A binder for this site on the phosphopantetheine-binding protein from Roseobacter has two kinds of chemistry to satisfy. The mostly helical surface offers a patch of leucines and other nonpolar side chains, bordered by several glutamates. Covering the patch removes greasy surface from water, but any carboxylate covered along with it needs a polar partner to replace the water it loses.

The target sequence is: MNHAHPAERSSDHLVDTAVARVCASVGLAPVKSNDTSLADHGLPSLQMAHLVLTLEELIGAEFTEDELALAHWRSPARIKAMLAQRMPPAALSDPHEENDPKGF

The starting binder is a 120-residue nanobody (VHH): EVQLVESGGGLVQPGGSLRLSCTTSTSISNMKLMGWYRQAPGKQRELVASILRGGRKMYADSMKGRFTISRDNARNTVFLEMNNLTTEDTAVYYCNAALRKSPYGFNQYWGQGTQVTVSS

Folding the sequences together gives this model.
């Protein structure tokens, strides 16, 4: 059976939230497409570190220096792809998972 | 109100090195990131390097390997070591800092800039 592309995960929603918050904080319109270059949208390198920090707070974990390479942060699609590599996909309706605080 | 003061810019020959400093007027304990940006004539301001709390570093691809960002929390200072400079590195270099303003945002603060000119 051909596995359909997972269109939405909990991590994808967190990326959208982070991008929306940073855009709103500087008066930019929301990003409408995952393939939008964030720089062309008006969120240039000035805001990339803020986007990183915002997403770290939402996911409860810090990115490694390899994950901070700017190529990962050029569009929502690239950020989502990077997160998919480090986070297990969330279940559709999540079963009970062990609770542990992130970052102690 | 945070004030940032850059120093260390100047004229240097191609292949040369400079060290920029950025000192804050207040404690940097609340700053989530500090960084260096540059703007050449006719170009947009662009990231050079950032340092996040915890010491993790973020570089523009073209700066990687030539520039090093570092931070001295006791002196409220961020440094940029620039090596193997070329004329394309000629720009005004700006220090930036971000503090948590609210659960949803950060305030950014900018210095006035320091000119770096790479010329024979």
């Amino acid at each position: 059976m051909n596995h359909a592309h997972p269109a939405e995960r909990s991590s994808d929603h967190l990326v959208d939230t982070a991008v929306a918050r940073v855009c709103a904080s500087v008066g930019l319109a929301p990003v409408k497409s995952n393939d939008t270059s964030l720089a062309d949208h008006g969120l240039p390198s000035l805001q990339m570190a803020h986007l990183v920090l915002t997403l770290e707070e939402l996911i409860g974990a810090e990115f490694t220096e390899d994950e901070l390479a700017l190529a990962h942060w050029r569009s929502p699609a690239r950020i989502k792809a990077m997160l998919a590599q480090r986070m297990p996909p969330a279940a559709l309706s999540d079963p009970h998972e062990e609770n542990d605080p992130k970052g102690f | 109100e945070v004030q940032l003061v850059e120093s260390g810019g100047g004229l240097v020959q191609p292949g040369g090195s400079l060290r920029l400093s950025c000192t804050t007027s207040t404690s940097i304990s609340n700053m989530k990131l500090m960084g260096w940006y540059r703007q050449a004539p006719g170009k947009q301001r662009e990231l050079v390097a950032s340092i996040l709390r915890g010491g993790r570093k973020m570089y523009a691809d073209s700066m990687k390997g030539r520039f090093t960002i570092s931070r001295d929390n006791a002196r409220n200072t961020v440094f940029l070591e620039m090596n193997n400079l070329t004329t394309e590195d000629t720009a005004v270099y700006y220090c930036n800092a971000a503090l948590r303003k609210s659960p949803y945002g950060f305030n950014q603060y900018w210095g006035q800039g320091t000119q770096v000119t790479v010329s024979s």

Residues are numbered sequentially along each chain, without an antibody numbering scheme. All structures here, and all verdicts on whether a substitution strengthens, weakens or maintains binding, come from computation rather than measurement. Each variant is built on and compared with the template, the best design up to that point.

## p.Phe106Lys

The binder's Phe106, in CDR3, rests against target His50 and Leu53. With lysine in its place, predicted affinity is about the same, and the starting design remains the template.

Lys106 finds no lasting partner, while binder Leu52 gains contact with target Val52 and binder Gln108 hydrogen-bonds to target His50. These gains may offset the missing ring.

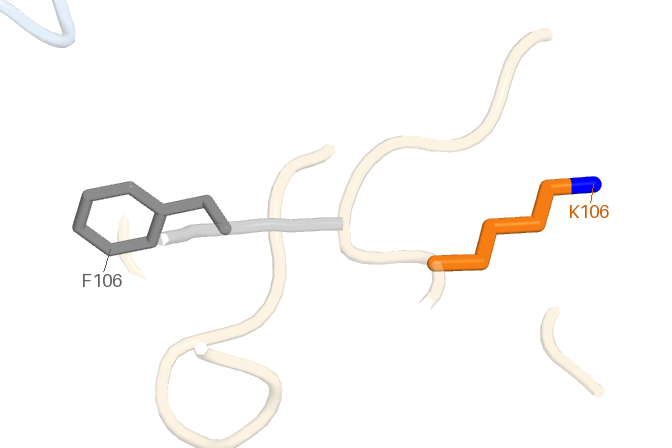
The p.Phe106Lys site, with the old binder overlaid on the new pose, shows the old side chain in gray and the new in orange, while target residues, blue in other close-ups, are too distant to appear. Each close-up shows one of several predicted models, with close polar atoms joined by dashes; the text follows the consensus of the predictions, so the two can differ.

## p.Leu33Gln

In CDR1, binder Leu33 contacts target Ala49 and His50. Glutamine here is computed to be favorable, and this variant becomes the template.

Gln33 retains only the Ala49 contact, but binder Met31, Met34 and Ile51 now meet Phe104, the target's last residue. An amide may suit a partly exposed position better than leucine does. The contacts with Phe104 could also contribute, although a chain end is often mobile and makes an uncertain explanation.

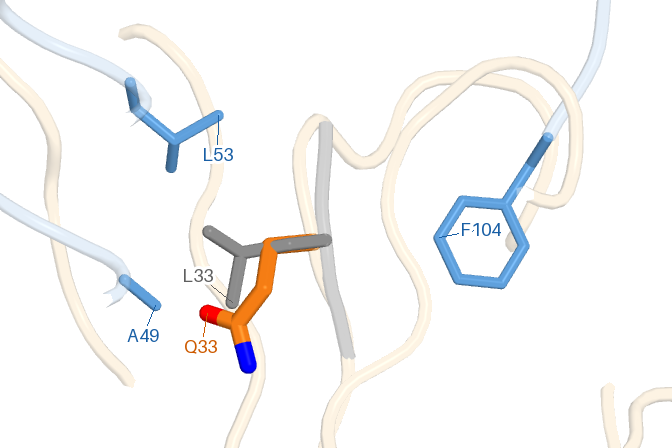
The p.Leu33Gln substitution appears with target Ala49, Leu53 and Phe104, the old binder superposed on the new pose.

## p.Phe106Tyr

Binder Phe106 now lies against target His50, Leu53 and Glu57, and tyrosine adds a hydroxyl to its ring. Predicted binding is essentially unchanged, so the template keeps phenylalanine.

Tyr106 preserves the His50 and Leu53 contacts and hydrogen-bonds to Glu57. That bond probably does little more than repay the cost of taking both polar groups out of water.

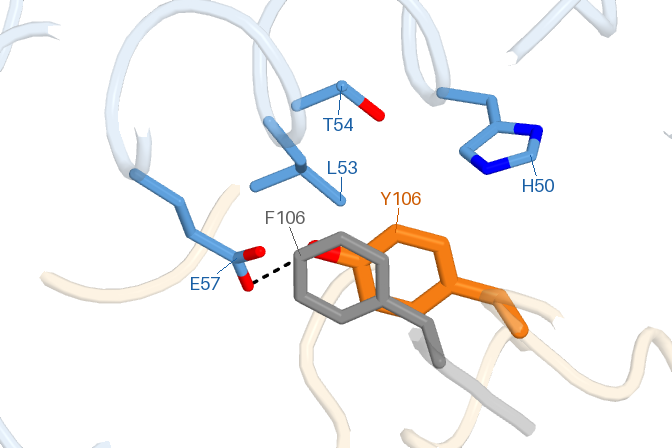
Target His50, Leu53, Thr54 and Glu57 are drawn around p.Phe106Tyr.

## p.Arg56Ala

Arg56 in the binder's CDR2 forms salt bridges with target Glu56 and Glu62, lies along Glu62 and Glu65, and hydrogen-bonds to the backbone of Phe63. When it is cut back to alanine, predicted affinity falls, and the substitution is dropped.

Ala56 only grazes target Phe63, Glu65 and Leu68, and the contacts with target Phe104 disappear. The likely cost is the guanidinium group, which can serve neighboring carboxylates and a backbone carbonyl together.

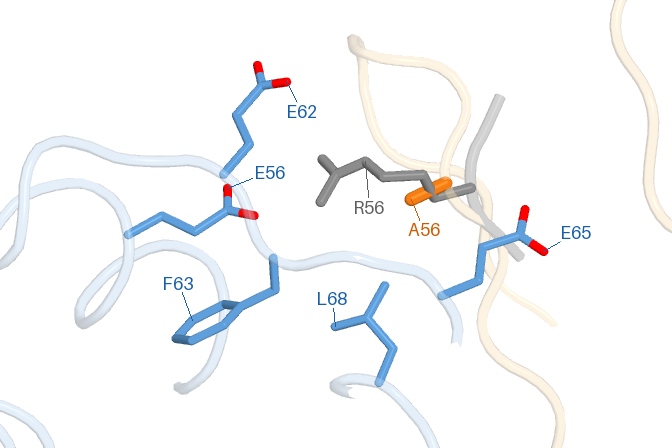
The p.Arg56Ala site is shown with target Glu56, Glu62, Phe63, Glu65 and Leu68.

## p.Arg56His

Histidine replaces the same binder arginine, the partner of target Glu56, Glu62, Phe63 and Glu65. This is predicted to impair binding severely, and Arg56 stays.

His56 settles against target Thr64 and Glu65 without the salt bridges or backbone bond, and the target Phe104 contacts are again lost. Histidine is shorter than arginine and mostly neutral, so polarity alone seems insufficient. The contacts do not explain why the penalty exceeds that of alanine.

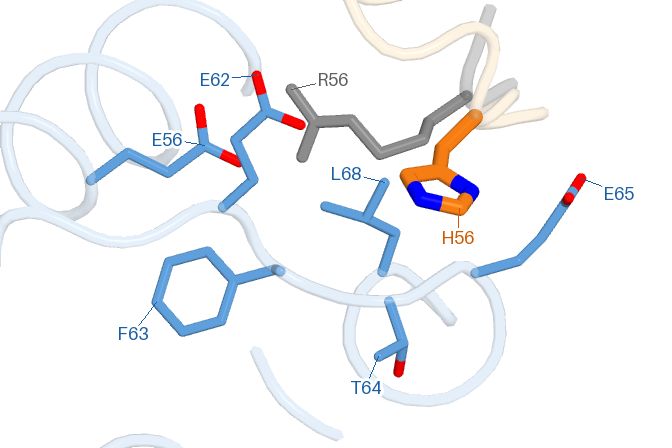
The view of p.Arg56His includes target Glu56, Glu62, Phe63, Thr64, Glu65 and Leu68.

## p.Leu52His

Binder Leu52, also in CDR2, touches target Leu53 and Leu68 in the nonpolar patch. Histidine is computed to be strongly unfavorable and is not carried forward.

The modelled complex is too uncertain for new contacts to be assigned. One plausible reason for the loss is that an imidazole among leucines would have no partners for its nitrogens.

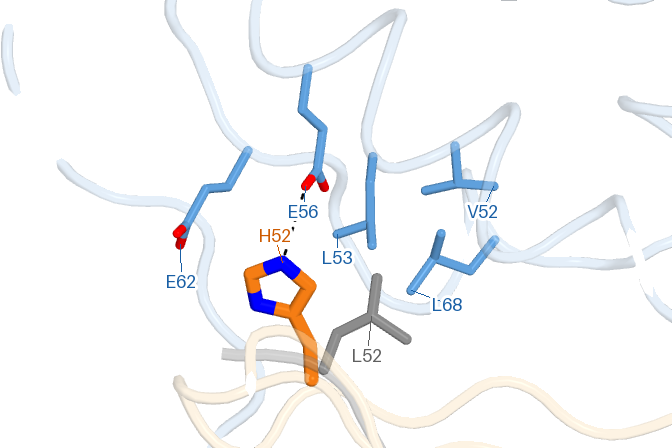
Target Val52, Leu53, Glu56, Glu62 and Leu68 accompany p.Leu52His.

## p.Tyr59Val

Tyr59 of the binder's CDR2 makes only glancing contact with target Leu70. Valine leaves predicted affinity about level, and the template is unchanged.

Val59 is similarly peripheral. Binder Leu47 gains contact with target Leu70, while binder Leu52 loses target Leu68. Neither side chain at position 59 appears to contribute much directly.

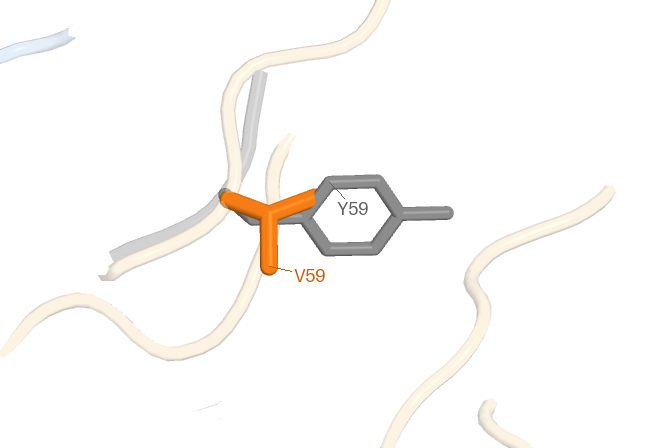
The p.Tyr59Val site has no target residue near enough to draw.

## p.Gly54Asn

In CDR2, binder Gly54 shares a backbone-to-backbone hydrogen bond with target Gly103. Predicted affinity falls with asparagine, so glycine is retained.

Asn54 hydrogen-bonds to target Glu62 instead, and binder Met31, Met34 and Ile51 lose target Phe104. The added side chain may disturb a loop shape that glycine adopts easily, or displace the target's tail, at a cost the new bond does not cover.

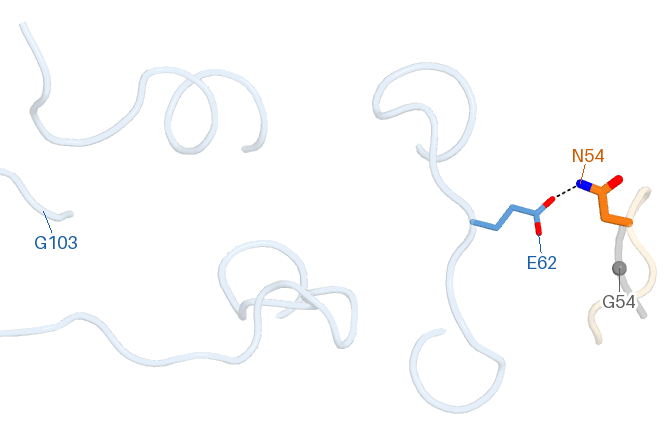
The p.Gly54Asn substitution is drawn with target Glu62 and Gly103.

## p.Lys57Arg

Binder Lys57, in CDR2, engages target Glu65 through a hydrogen bond from its own backbone. Arginine is predicted to improve binding and joins Gln33 in the template.

Arg57 keeps that bond, lies along Glu65 and forms a salt bridge with it. Binder Gln108 also picks up target Leu46. Since the charge is unchanged, the gain probably reflects arginine's longer reach and its flat guanidinium, which pairs well with a carboxylate.

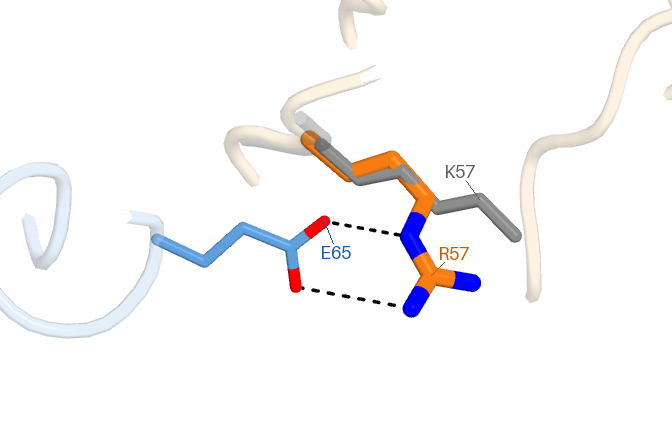
Target Glu65 is shown beside p.Lys57Arg.

## p.Met58Val

Met58 in the binder's CDR2 sits against target Met48, Ala49 and Leu70. On substitution with valine, predicted affinity falls sharply, and methionine stays.

Val58 touches target Met48, Leu68 and Leu70 but misses Ala49. Elsewhere, binder Lys32 gains target Leu53 and binder Tyr37 bonds to the target Ser45 backbone, while binder Ile51, Leu52 and Arg100 lose target Phe104, Leu68 and Thr54, respectively. This spread of changes suggests that a short, branched side chain cannot fill the space as flexible methionine does, forcing the interface to resettle.

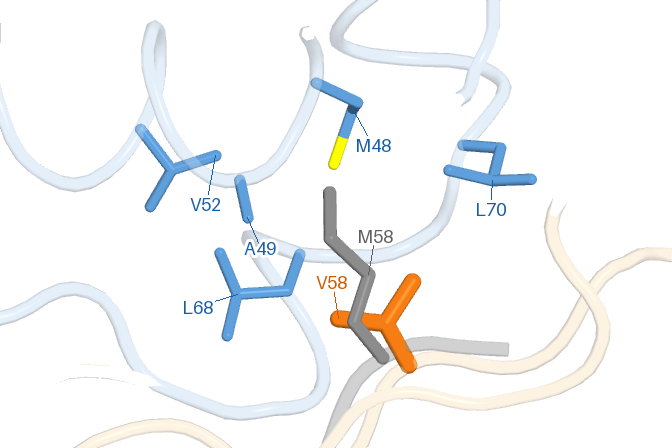
The close-up of p.Met58Val shows target Met48, Ala49, Val52, Leu68 and Leu70.

## p.Leu52Phe

In the current template, binder Leu52 contacts target Val52, Leu53 and Leu68. Predicted affinity rises with phenylalanine, which is carried forward alongside Gln33 and Arg57.

Phe52 keeps those partners and extends to target Ala49. Binder Lys32 gains target Leu53, and binder Phe106 gains target Glu57. Some contacts go: binder Ile51 leaves target Phe104, and target Glu65 loses its packing with binder Arg56 and its bond to the Arg57 backbone. Fuller coverage of the nonpolar patch by the larger ring likely outweighs these losses.

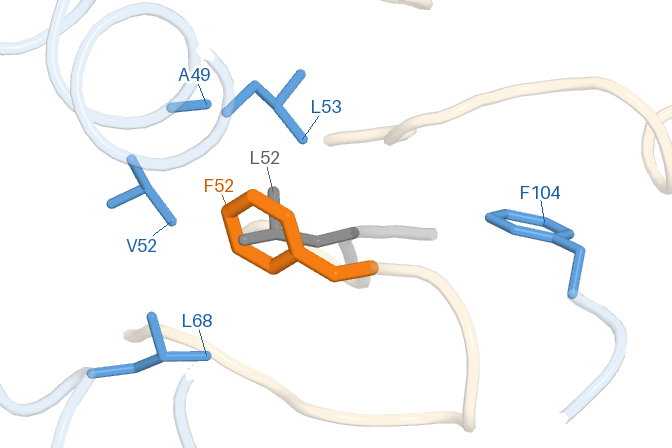
Target Ala49, Val52, Leu53, Leu68 and Phe104 frame p.Leu52Phe.

## p.Phe106Tyr with Phe52 and Arg57 present

Tyrosine again replaces binder Phe106, whose ring now touches target Leu53 and Glu57. In this setting it is computed to be unfavorable, and the template keeps Phe106.

Tyr106 stays against Leu53 and hydrogen-bonds to both that residue's backbone and Glu57, while binder Trp110 gains target Leu46. These contacts do not account for the decline. Burying the hydroxyl may cost more in this pose than in the earlier one, where it was neutral, so a verdict need not transfer between templates.

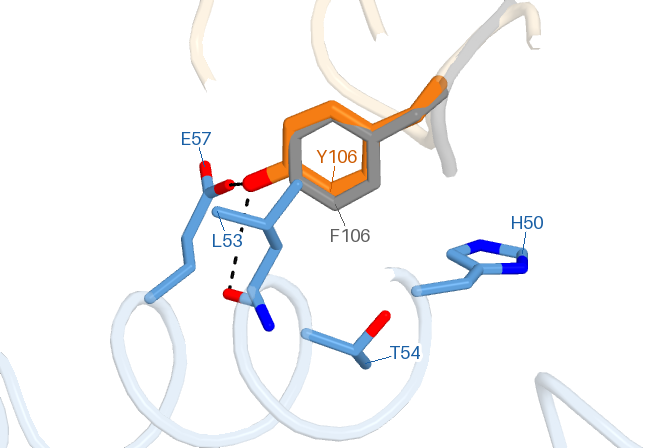
The p.Phe106Tyr substitution on this template is shown with target His50, Leu53, Thr54 and Glu57.

## p.Arg57Tyr

Binder Arg57 now holds target Glu65 by a salt bridge alone. Tyrosine is predicted to impair binding and is set aside.

Tyr57 leans on Glu65 but offers it no countercharge. New contacts with the target's tail, from binder Ile51 and Val78 to Phe104 and from binder Arg53 to Gly103, do not make up the difference. Taken with the lysine comparison, this suggests that the position rewards a well-formed ion pair.

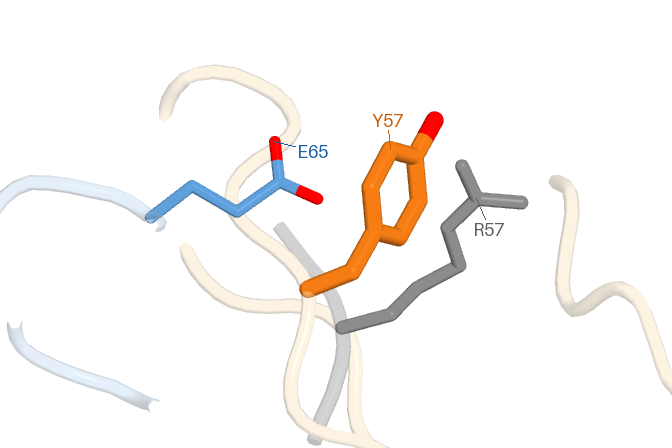
The p.Arg57Tyr site is drawn with target Glu65.

## p.Phe52His

Binder Phe52 spans target Ala49, Val52, Leu53 and Leu68. Exchanging its ring for that of histidine makes predicted affinity fall steeply, so Phe52 remains.

His52 reaches only Leu68. Histidine has now fared badly against both leucine and phenylalanine, which implies that the patch needs nonpolar bulk and that aromatic character alone will not serve.

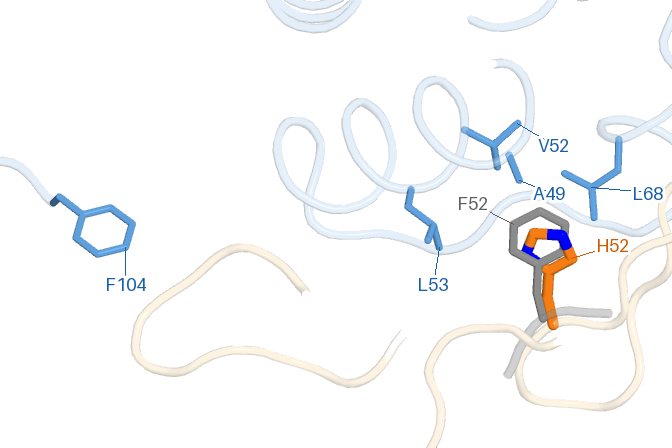
Around p.Phe52His are target Ala49, Val52, Leu53, Leu68 and Phe104.

## p.Ala98Arg

Ala98 in the binder's CDR3 just brushes target Leu53. The much larger arginine is computed to be roughly neutral, leaving the template as it is.

Arg98 lies against target His50 and Leu53 and hydrogen-bonds to the Leu46 backbone. There is evidently room for it, but it forms no salt bridge, and partly burying its charge may cancel the value of the added contacts.

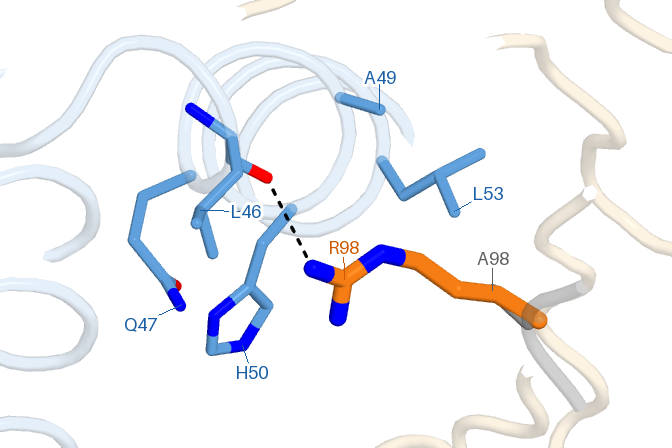
The p.Ala98Arg close-up includes target Leu46, Gln47, Ala49, His50 and Leu53.

## p.Ser50Phe

Binder Ser50, in CDR2, has only marginal contact with target Ala49. Phenylalanine is predicted to impair binding greatly, and serine is kept.

Phe50 presses against Ala49, but binder Leu47 loses both its backbone bond and its packing with target Ser45, and binder Arg53 loses a salt bridge to target Glu62. Binder Tyr37 gains a bond to the target Leu46 backbone, and binder Arg56 and Arg57 recover contacts with target Glu65. The ring probably acts as a wedge that shifts the pose; a residue with little contact need not have free space around it.

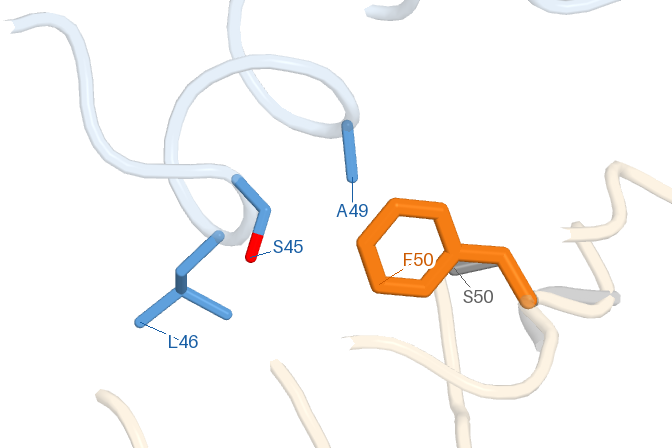
Target Ser45, Leu46 and Ala49 are shown with p.Ser50Phe.

## p.Arg56Phe

Binder Arg56 still bridges target Glu56 and Glu62 and bonds to the Phe63 backbone. Phenylalanine here is computed to be highly unfavorable, and the template retains arginine.

Like histidine, Phe56 rests on target Thr64 and Glu65, with none of those polar interactions. Binder Arg57 regains its backbone bond to Glu65. Small, polar and aromatic replacements all point to a need for positive charge at arginine's reach.

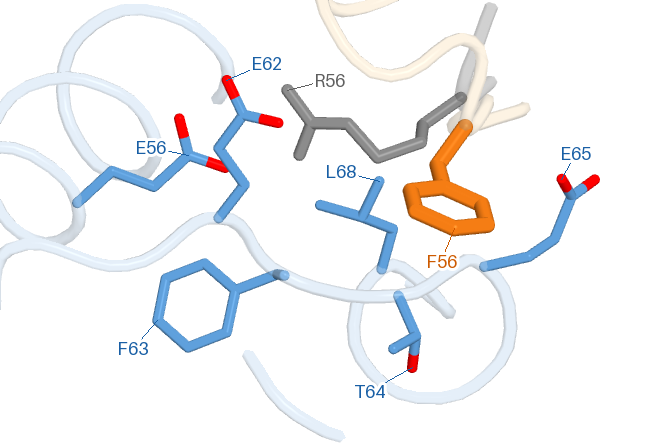
The p.Arg56Phe substitution appears among target Glu56, Glu62, Phe63, Thr64, Glu65 and Leu68.

## p.Tyr104Asn

The binder's Tyr104, in CDR3, only skims target Arg21. Predicted affinity holds about steady with asparagine, which is not adopted.

Asn104 makes similarly faint contact, now with target Glu57. The position seems to lie at the rim, where a large ring adds little.

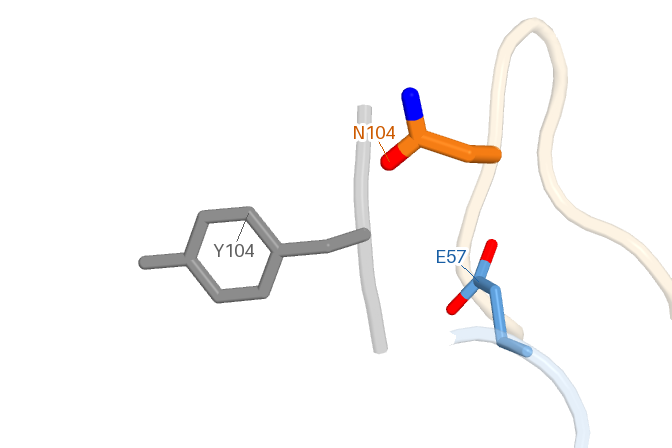
Target Glu57 is drawn with p.Tyr104Asn, the old binder overlaid on the new pose.

## p.Gly105Ser

Binder Gly105, also in CDR3, has no persistent target contact. Serine makes no appreciable difference to predicted binding, and the template stands.

Ser105 likewise finds no steady partner. Neighboring binder Tyr104 now touches target Arg21 and Glu57 and bonds to Glu57 through its backbone. That these additions bring no computed gain fits a peripheral role for this stretch of the loop.

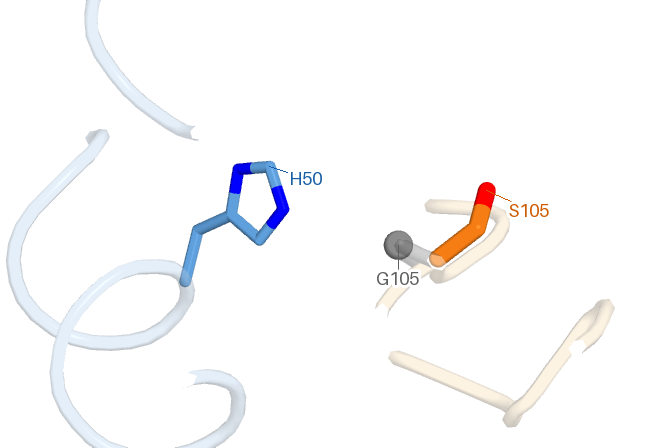
The p.Gly105Ser site is shown with target His50.

## The resulting design

The best design overall is p.Leu33Gln + p.Leu52Phe + p.Lys57Arg, with this sequence: EVQLVESGGGLVQPGGSLRLSCTTSTSISNMKQMGWYRQAPGKQRELVASIFRGGRRMYADSMKGRFTISRDNARNTVFLEMNNLTTEDTAVYYCNAALRKSPYGFNQYWGQGTQVTVSS

Its predicted affinity is far above that of the starting nanobody, and its interface is modelled with confidence. Binder Gln33 now touches target Ala49 and Leu53. The earlier contacts with target Phe104 are absent, which argues against relying on the target's tail.

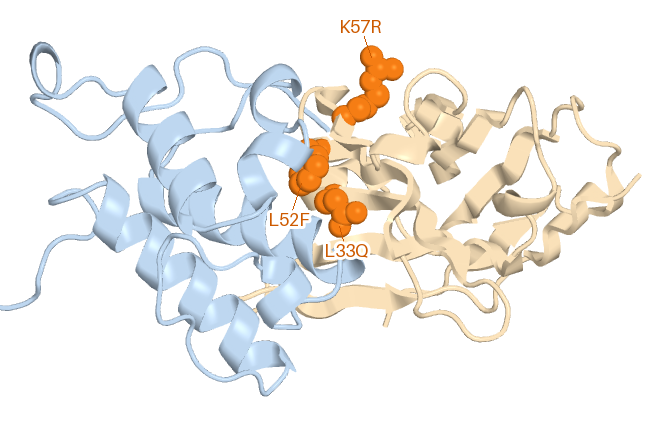
The whole final complex shows the target in pale blue and the binder in pale orange, with the side chains of p.Leu33Gln + p.Leu52Phe + p.Lys57Arg as orange spheres.

## What this target wants

The predictions favor a binder whose CDR2 serves both the nonpolar patch and its acidic border. For the patch, they prefer a large hydrophobe at binder position 52, with phenylalanine covering target Ala49, Val52, Leu53 and Leu68, and methionine over valine at position 58, beside target Leu68 and Leu70. For the border, they favor arginine at binder position 56, facing target Glu56, Glu62 and the Phe63 backbone, and at position 57, facing target Glu65.

Outside CDR2, glutamine is preferred to leucine at binder position 33, and neither lysine nor tyrosine improves on phenylalanine at 106. The final model also pairs binder Arg53, Asp61 and Arg100 with target Glu62, Arg74 and Glu57, respectively, and sets framework Tyr37 and Leu47 against target Leu46 and Ser45, though no variant tests these binder positions.

The computed results argue against histidine at binder position 52, loss of the charge at 56 or 57, a bulky ring at 50 and asparagine in place of Gly54. Binder positions 59, 98, 104 and 105 each tolerate the one substitution tried, without gain. An extra hydrogen bond is an unreliable guide here; the predictions more consistently favor a well-fitted hydrophobic center with arginines reaching the glutamates around it.